Changing a minibinder against an Amycolatopsis winged helix protein

The target is a winged helix DNA-binding domain-containing protein from Amycolatopsis.

Target sequence: MTAAERPAVPTFQRELDPLLLQPIRLLAMCLLADMRWSDDLTLARALRVHPRSCAVHTDHLRAAGYVEIRAYCRRTKLRLTPLGLDRLTEHVTALHRVADTAAQLISARRAEVQPPVCDSRSDEPLKPA

Starting binder: MKSIKEELKEVVKKYKELYSKNDKELEEILKDESISKKEKEAIIFILEQIIAYIESVAELLNS

Folding the sequences together gives this model.
Amino acid sequence: MTAAERPAVPTFQRELDPLLLQPIRLLAMCLLADMRWSDDLTLARALRVHPRSCAVHTDHLRAAGYVEIRAYCRRTKLRLTPLGLDRLTEHVTALHRVADTAAQLISARRAEVQPPVCDSRSDEPLKPA
Amino acid sequence: MKSIKEELKEVVKKYKELYSKNDKELEEILKDESISKKEKEAIIFILEQIIAYIESVAELLNS
């Protein structure tokens, strides 16, 4: 089967979660990564956002199944789910891969610009006798 | 073991160093027709989308 060139959908972006390309949602999940119950107002304060803005973001995470939200003793508490932890981990790992790919391209160009050892077989190191 | 937050700080540092040291070379790679589309996708993603995101993440981490 010929690998028809897939449409220009970037493969790196398939590993990145669009919900986590929003900084507040990313940091919210990082702050919940110990998978303990956390108070919604404490989370909003740590993120430096108003509680209403925090609630919009955490509701997106709840709807995706990344976060559980429960009311207890007149407080709203949140916890990262196992799915949320997996997706957070995959997202951070994918960010590393994108940077590594760019670094590899830079290294390849630098090797291309530097002249190779001329008149020697490429697999032999230059050594004095 | 590193927490995910600490891993994210390392990601932020990696991207900032990559861009600050190689921003000109990253843009030149986009013009090089010998480089595959897939390889250019990482550069395009960094230059067009991810740098602003990483800067915002860094501000939240360090404020």

All structures and effects on binding described here are computed, and none has been tested experimentally.

We begin with I43Q+S63T in the binder. I43, in its second helix, packs against target A102 and L105, while the terminal S63 hydrogen-bonds to target R48. The complex with this variant is predicted to be weaker than the starting one. The binder shifts, Q43 meets target V9 instead, and T63 only grazes R48. A polar amide probably suits the nonpolar patch poorly, though either change could be responsible.

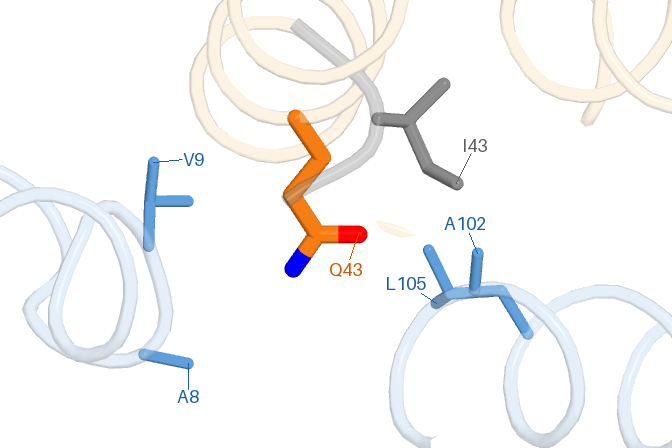
I43Q with target V9, A102 and L105, showing the old side chain in gray, the new one in orange and target residues in blue. The close-ups each come from a single predicted structure, whose polar contacts are dashed; the description keeps to bonds found in a majority of the models.

The next candidate is N22I+E33D. N22, in the first helix, lies against target I106 and hydrogen-bonds to target R110; E33 is a loop residue with no lasting contact. Introducing the pair is expected to raise binding, and both changes enter the running best. I22 gives up the hydrogen bond but stays on I106, and binder L18 gains target A102. D33 still makes no steady contact, so the better hydrophobic match at 22 is the likelier cause.

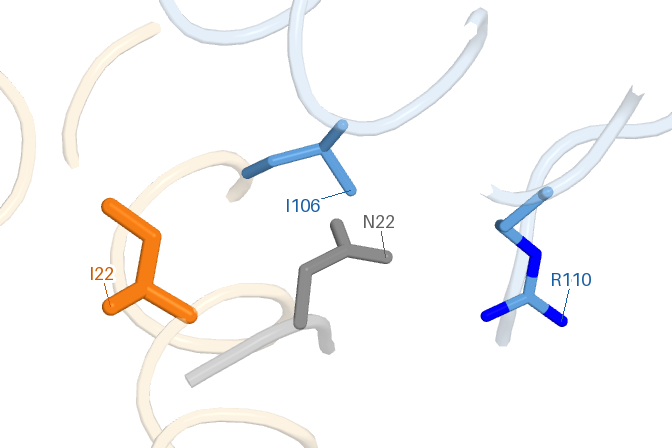
N22I with target I106 and R110.

In I4K+S63N, the binder's I4 starts out against target L88, and S63 against target R48. The variant's predicted affinity is far lower than that of the running best. The model cannot place it reliably, so there are no new contacts to read. I suspect the charged lysine, which would be a poor partner for a leucine.

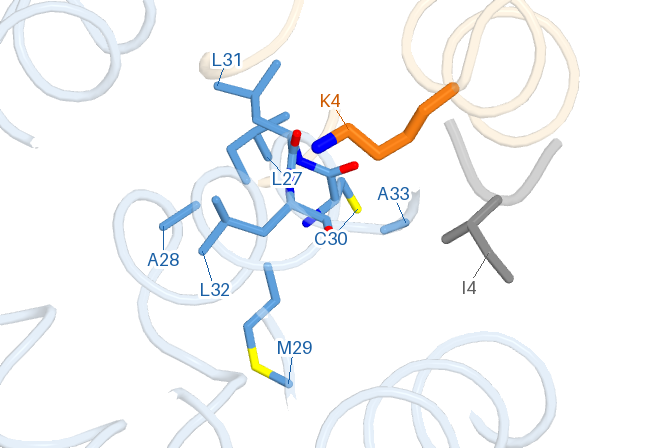
I4K laid onto the earlier pose, with target residues L27 through A33.

I50N+S56G alters the second helix, where I50 only brushes target L16 and L21, and S56 rests on target P23. The modelled complex is much less tight than the running best. N50 makes glancing contacts, G56 nearly loses P23, and several first-helix contacts disappear. Asparagine in nonpolar surroundings and glycine within a helix could each unsettle the binder.

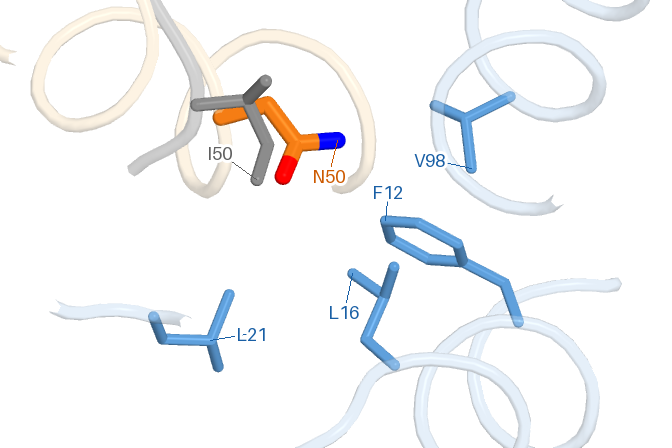
I50N with target F12, L16, L21 and V98.

E39P+A42V comes early in the same helix, with E39 against target V9 and L105, and A42 against target F12. These changes are predicted to lower binding. P39 keeps only L105, while V42 stays on F12. The lost contact may matter, as may the modest fit of proline and valine to a helix.

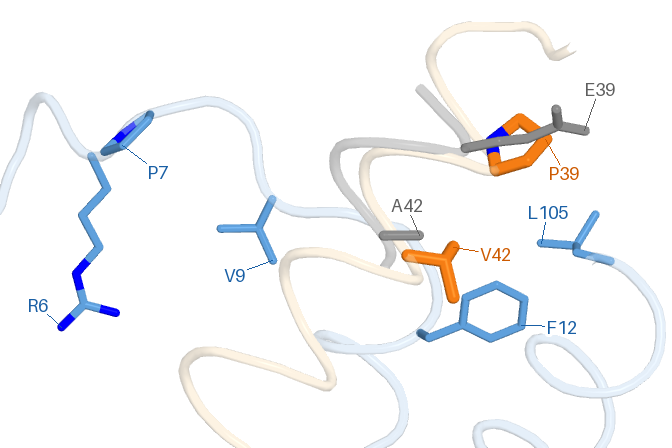
A42V and E39P with target V9, F12 and L105.

E7K+L61P changes both ends of the binder: E7 hydrogen-bonds to target H96, and L61 packs against target L27. Affinity appears lower in the prediction. The binder sits differently, with K7 reaching the backbone of target L31 and forming a salt bridge with target D34, while P61 keeps L27 and bonds through its backbone to target R48. These new bonds seemingly do not make up for the original arrangement.

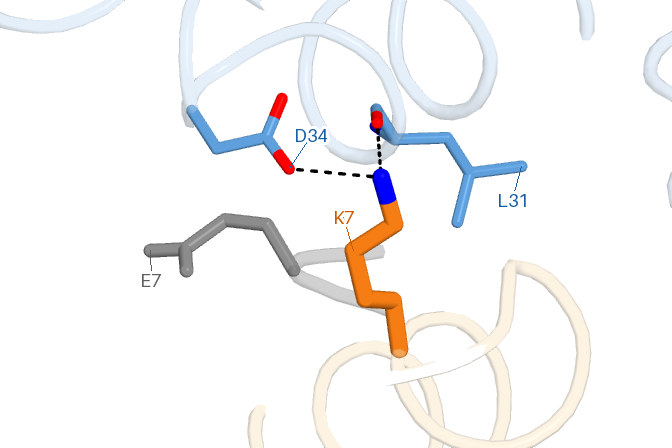
E7K with target L31 and D34, the old binder laid onto the new pose.

For F45K+L60I, F45 lies against target F12 and Q13, and L60 spans target P23, I24 and L27. The variant is predicted to bind far less tightly than the running best. K45 finds no steady partner, I60 retains only L27, and binder A42 loses F12. Thinner hydrophobic packing at both ends of the helix plausibly explains it.

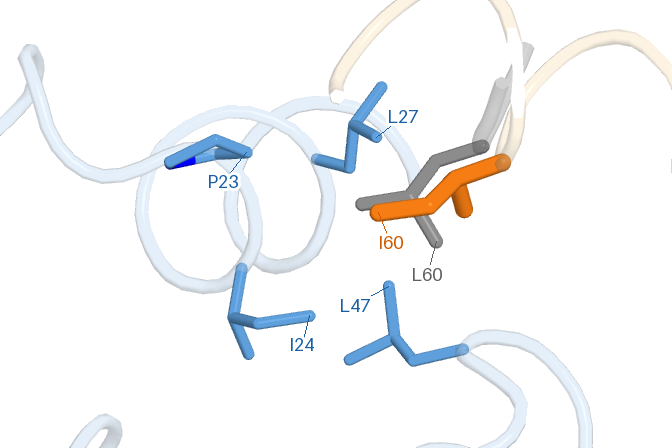
L60I with target P23, I24, L27 and L47.

In E25D+S63N, the first helix's E25 pairs with target R109 and R110, and S63 touches target R48. Introducing these should, by the model, leave binding about intact, and the running best stays. D25 keeps the R110 salt bridge, and N63 still meets R48. This tolerance of N63 points to I4K as the trouble in I4K+S63N.

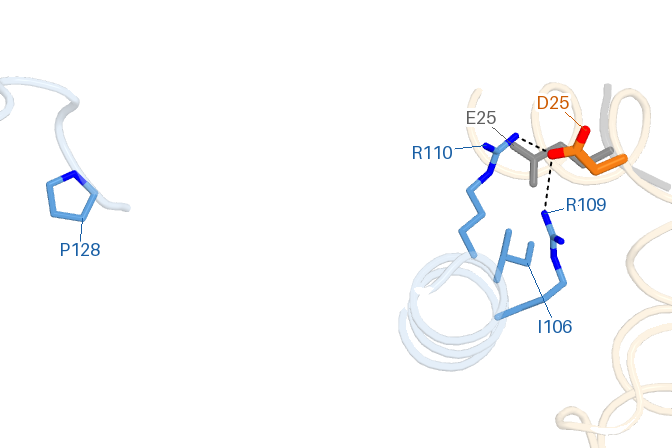
E25D with target I106, R109 and R110.

E39K+F45K revisits E39, on target V9 and L105, and F45, on target F12 and Q13. The computed affinity is lower. Neither lysine holds a steady contact, although binder I50 and Y53 now reach F12. Both candidates carrying F45K lose ground, which suggests that the aromatic ring is useful here.

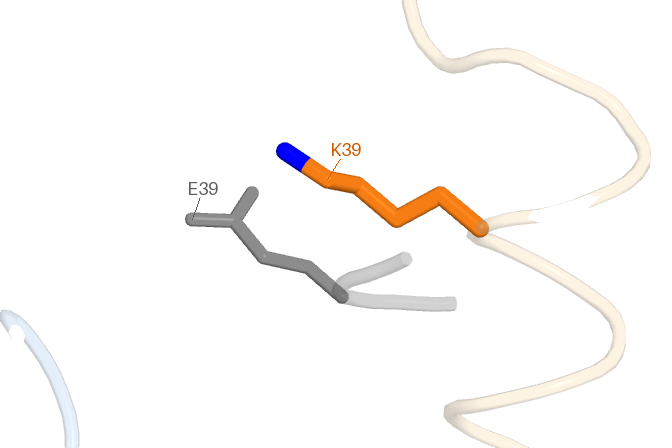
E39K, with the old binder laid onto the new pose and no target residue near enough to draw.

Next is E7G+D32E, where E7 bonds to target H96 and the loop's D32 lies against target R109. The predicted complex is far weaker than the running best. G7 bonds to H96 through its backbone, E32 only skims target R109 and V113, and contacts fall away along both helices. Glycine may loosen the first helix, or the longer acid may fit the loop badly.

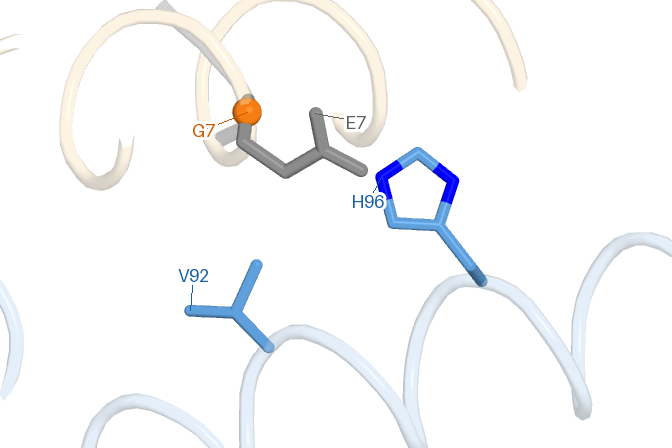
E7G with target V92 and H96.

S36H+Y53D pairs a loop residue lacking steady contacts with a well-embedded one. Y53 packs against target L20, L21, Q22, P23 and L95, and hydrogen-bonds to target H91 and the L20 backbone. The changes are expected to lower binding sharply. No reliable placement emerges. Aspartate probably cannot fill the tyrosine's pocket, and would bring a charge among leucines.

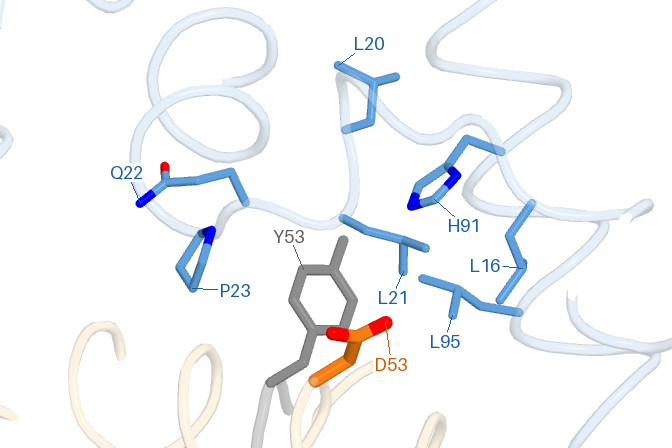
Y53D laid onto the earlier pose, with target L20, L21, Q22, P23, H91 and L95.

Y15S+Y53H replaces that same tyrosine along with Y15, which packs against target L95 and A99 and hydrogen-bonds to their backbone. Predicted affinity is much lower, again without a dependable pose. Histidine keeps a ring but has less reach, and serine offers little packing surface. Either loss might be enough.

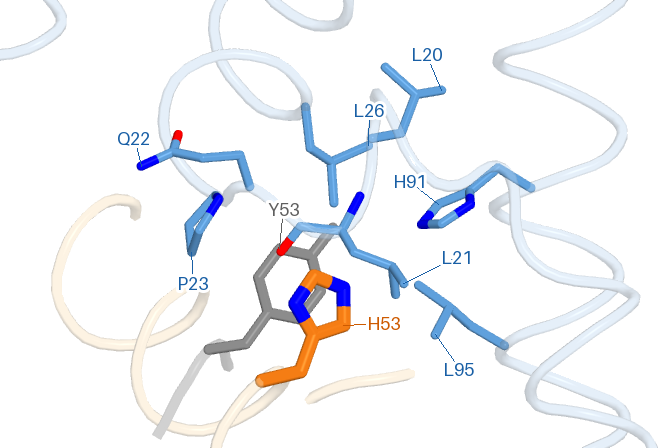
Y53H with target L20, L21, Q22, P23, H91 and L95.

In K14E+E28A, both in the first helix, K14 bonds to target H96, rests on target A99 and forms a salt bridge with target D100; E28 hardly reaches target R109. The modelled complex is about as tight as the running best, which stays. E14 keeps H96 and A99 despite the like charge of D100, and A28 remains marginal. The salt bridge therefore looks dispensable.

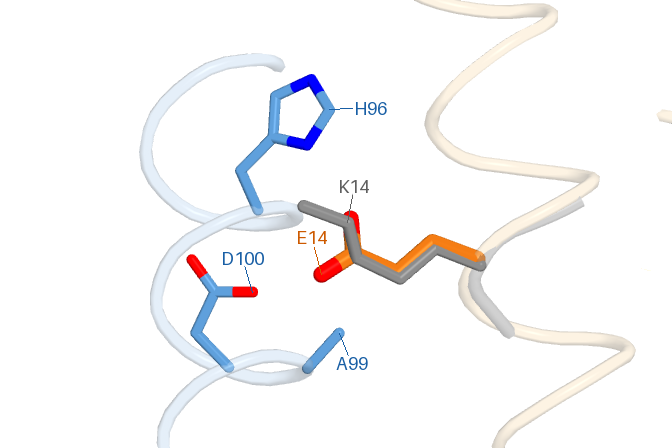
K14E with target H96, A99 and D100.

E25D+I35M changes E25, paired with target R109 and R110, and the loop's I35, which lies against R109. Introducing them is predicted to raise binding, and both join the running best. D25 holds both salt bridges, M35 stays on R109, and binder I43 gains target A102 and I106. Since E25D brought no gain alongside S63N, the flexible methionine may be helping the helix settle, though it is never tried alone.

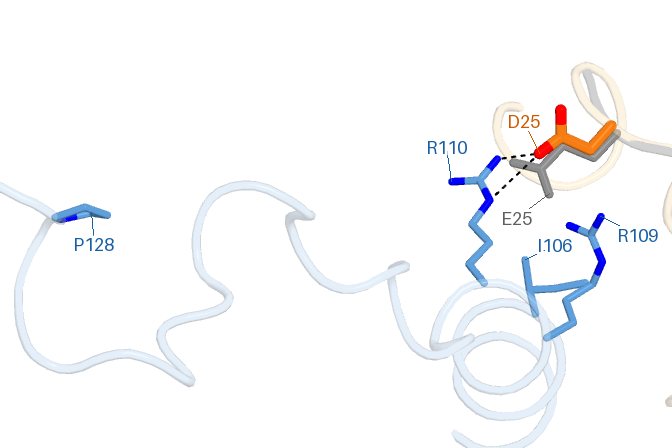
E25D with target I106, R109 and R110.

Y15L+S56G returns to Y15, on target L95 and A99, and S56, on target P23. Affinity is predicted to be lower. L15 keeps A99 but loses L95 and the backbone hydrogen bonds, and G56 again hardly meets P23. Leucine probably replaces only part of what tyrosine supplies, although glycine may share the blame.

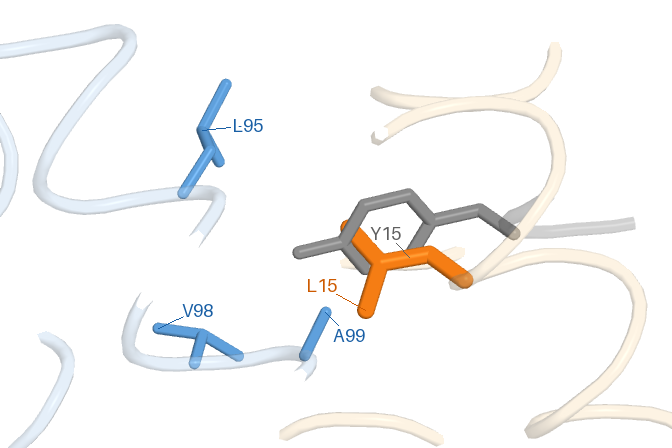
Y15L with target L95, V98 and A99.

In K13Q+S63N, the first helix's K13 has no steady contact, and S63 now only grazes target R48. The variant is expected to bind about as tightly as the running best, and is not carried forward. Q13 stays free and N63 rests on R48, while binder D25 loses target R110. Both changed positions seem peripheral.

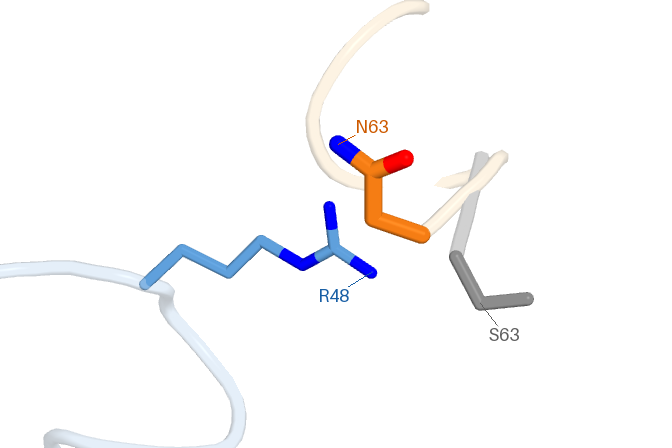
S63N with target R48.

The best design overall carries N22I+E25D+E33D+I35M. Its modelled interface is confident, and it is predicted to bind far better than the starting binder.

Final binder: MKSIKEELKEVVKKYKELYSKIDKDLEEILKDDSMSKKEKEAIIFILEQIIAYIESVAELLNS

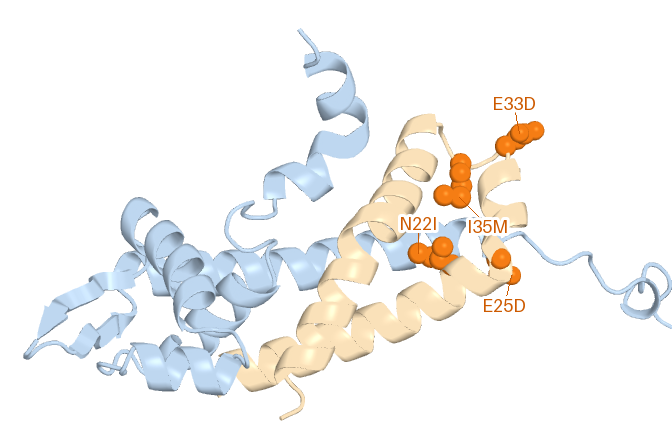
The whole final complex, with the target pale blue, the binder pale orange and side chains that differ from the start as orange spheres.

For this target, the predictions favor two intact helices presenting a largely hydrophobic face, though the paired changes leave each residue's share uncertain. Tyrosines at binder positions 15 and 53 appear to anchor it by combining packing with hydrogen bonds, the first at target L95 and A99, the second between target L20 and H91. Nonpolar side chains are favored around them: I4 on target L88, I22 and I43 near target I106, F45 on target F12, and L60 and L61 on target L27. At target R109 and R110, the favored arrangement has aspartates at binder 25 and 32, with methionine at 35. Binder positions 13, 14, 28 and 63 look more forgiving. The predictions argue against smaller replacements for the tyrosines, charged or polar groups at the hydrophobic contacts, and glycine or proline in the helices.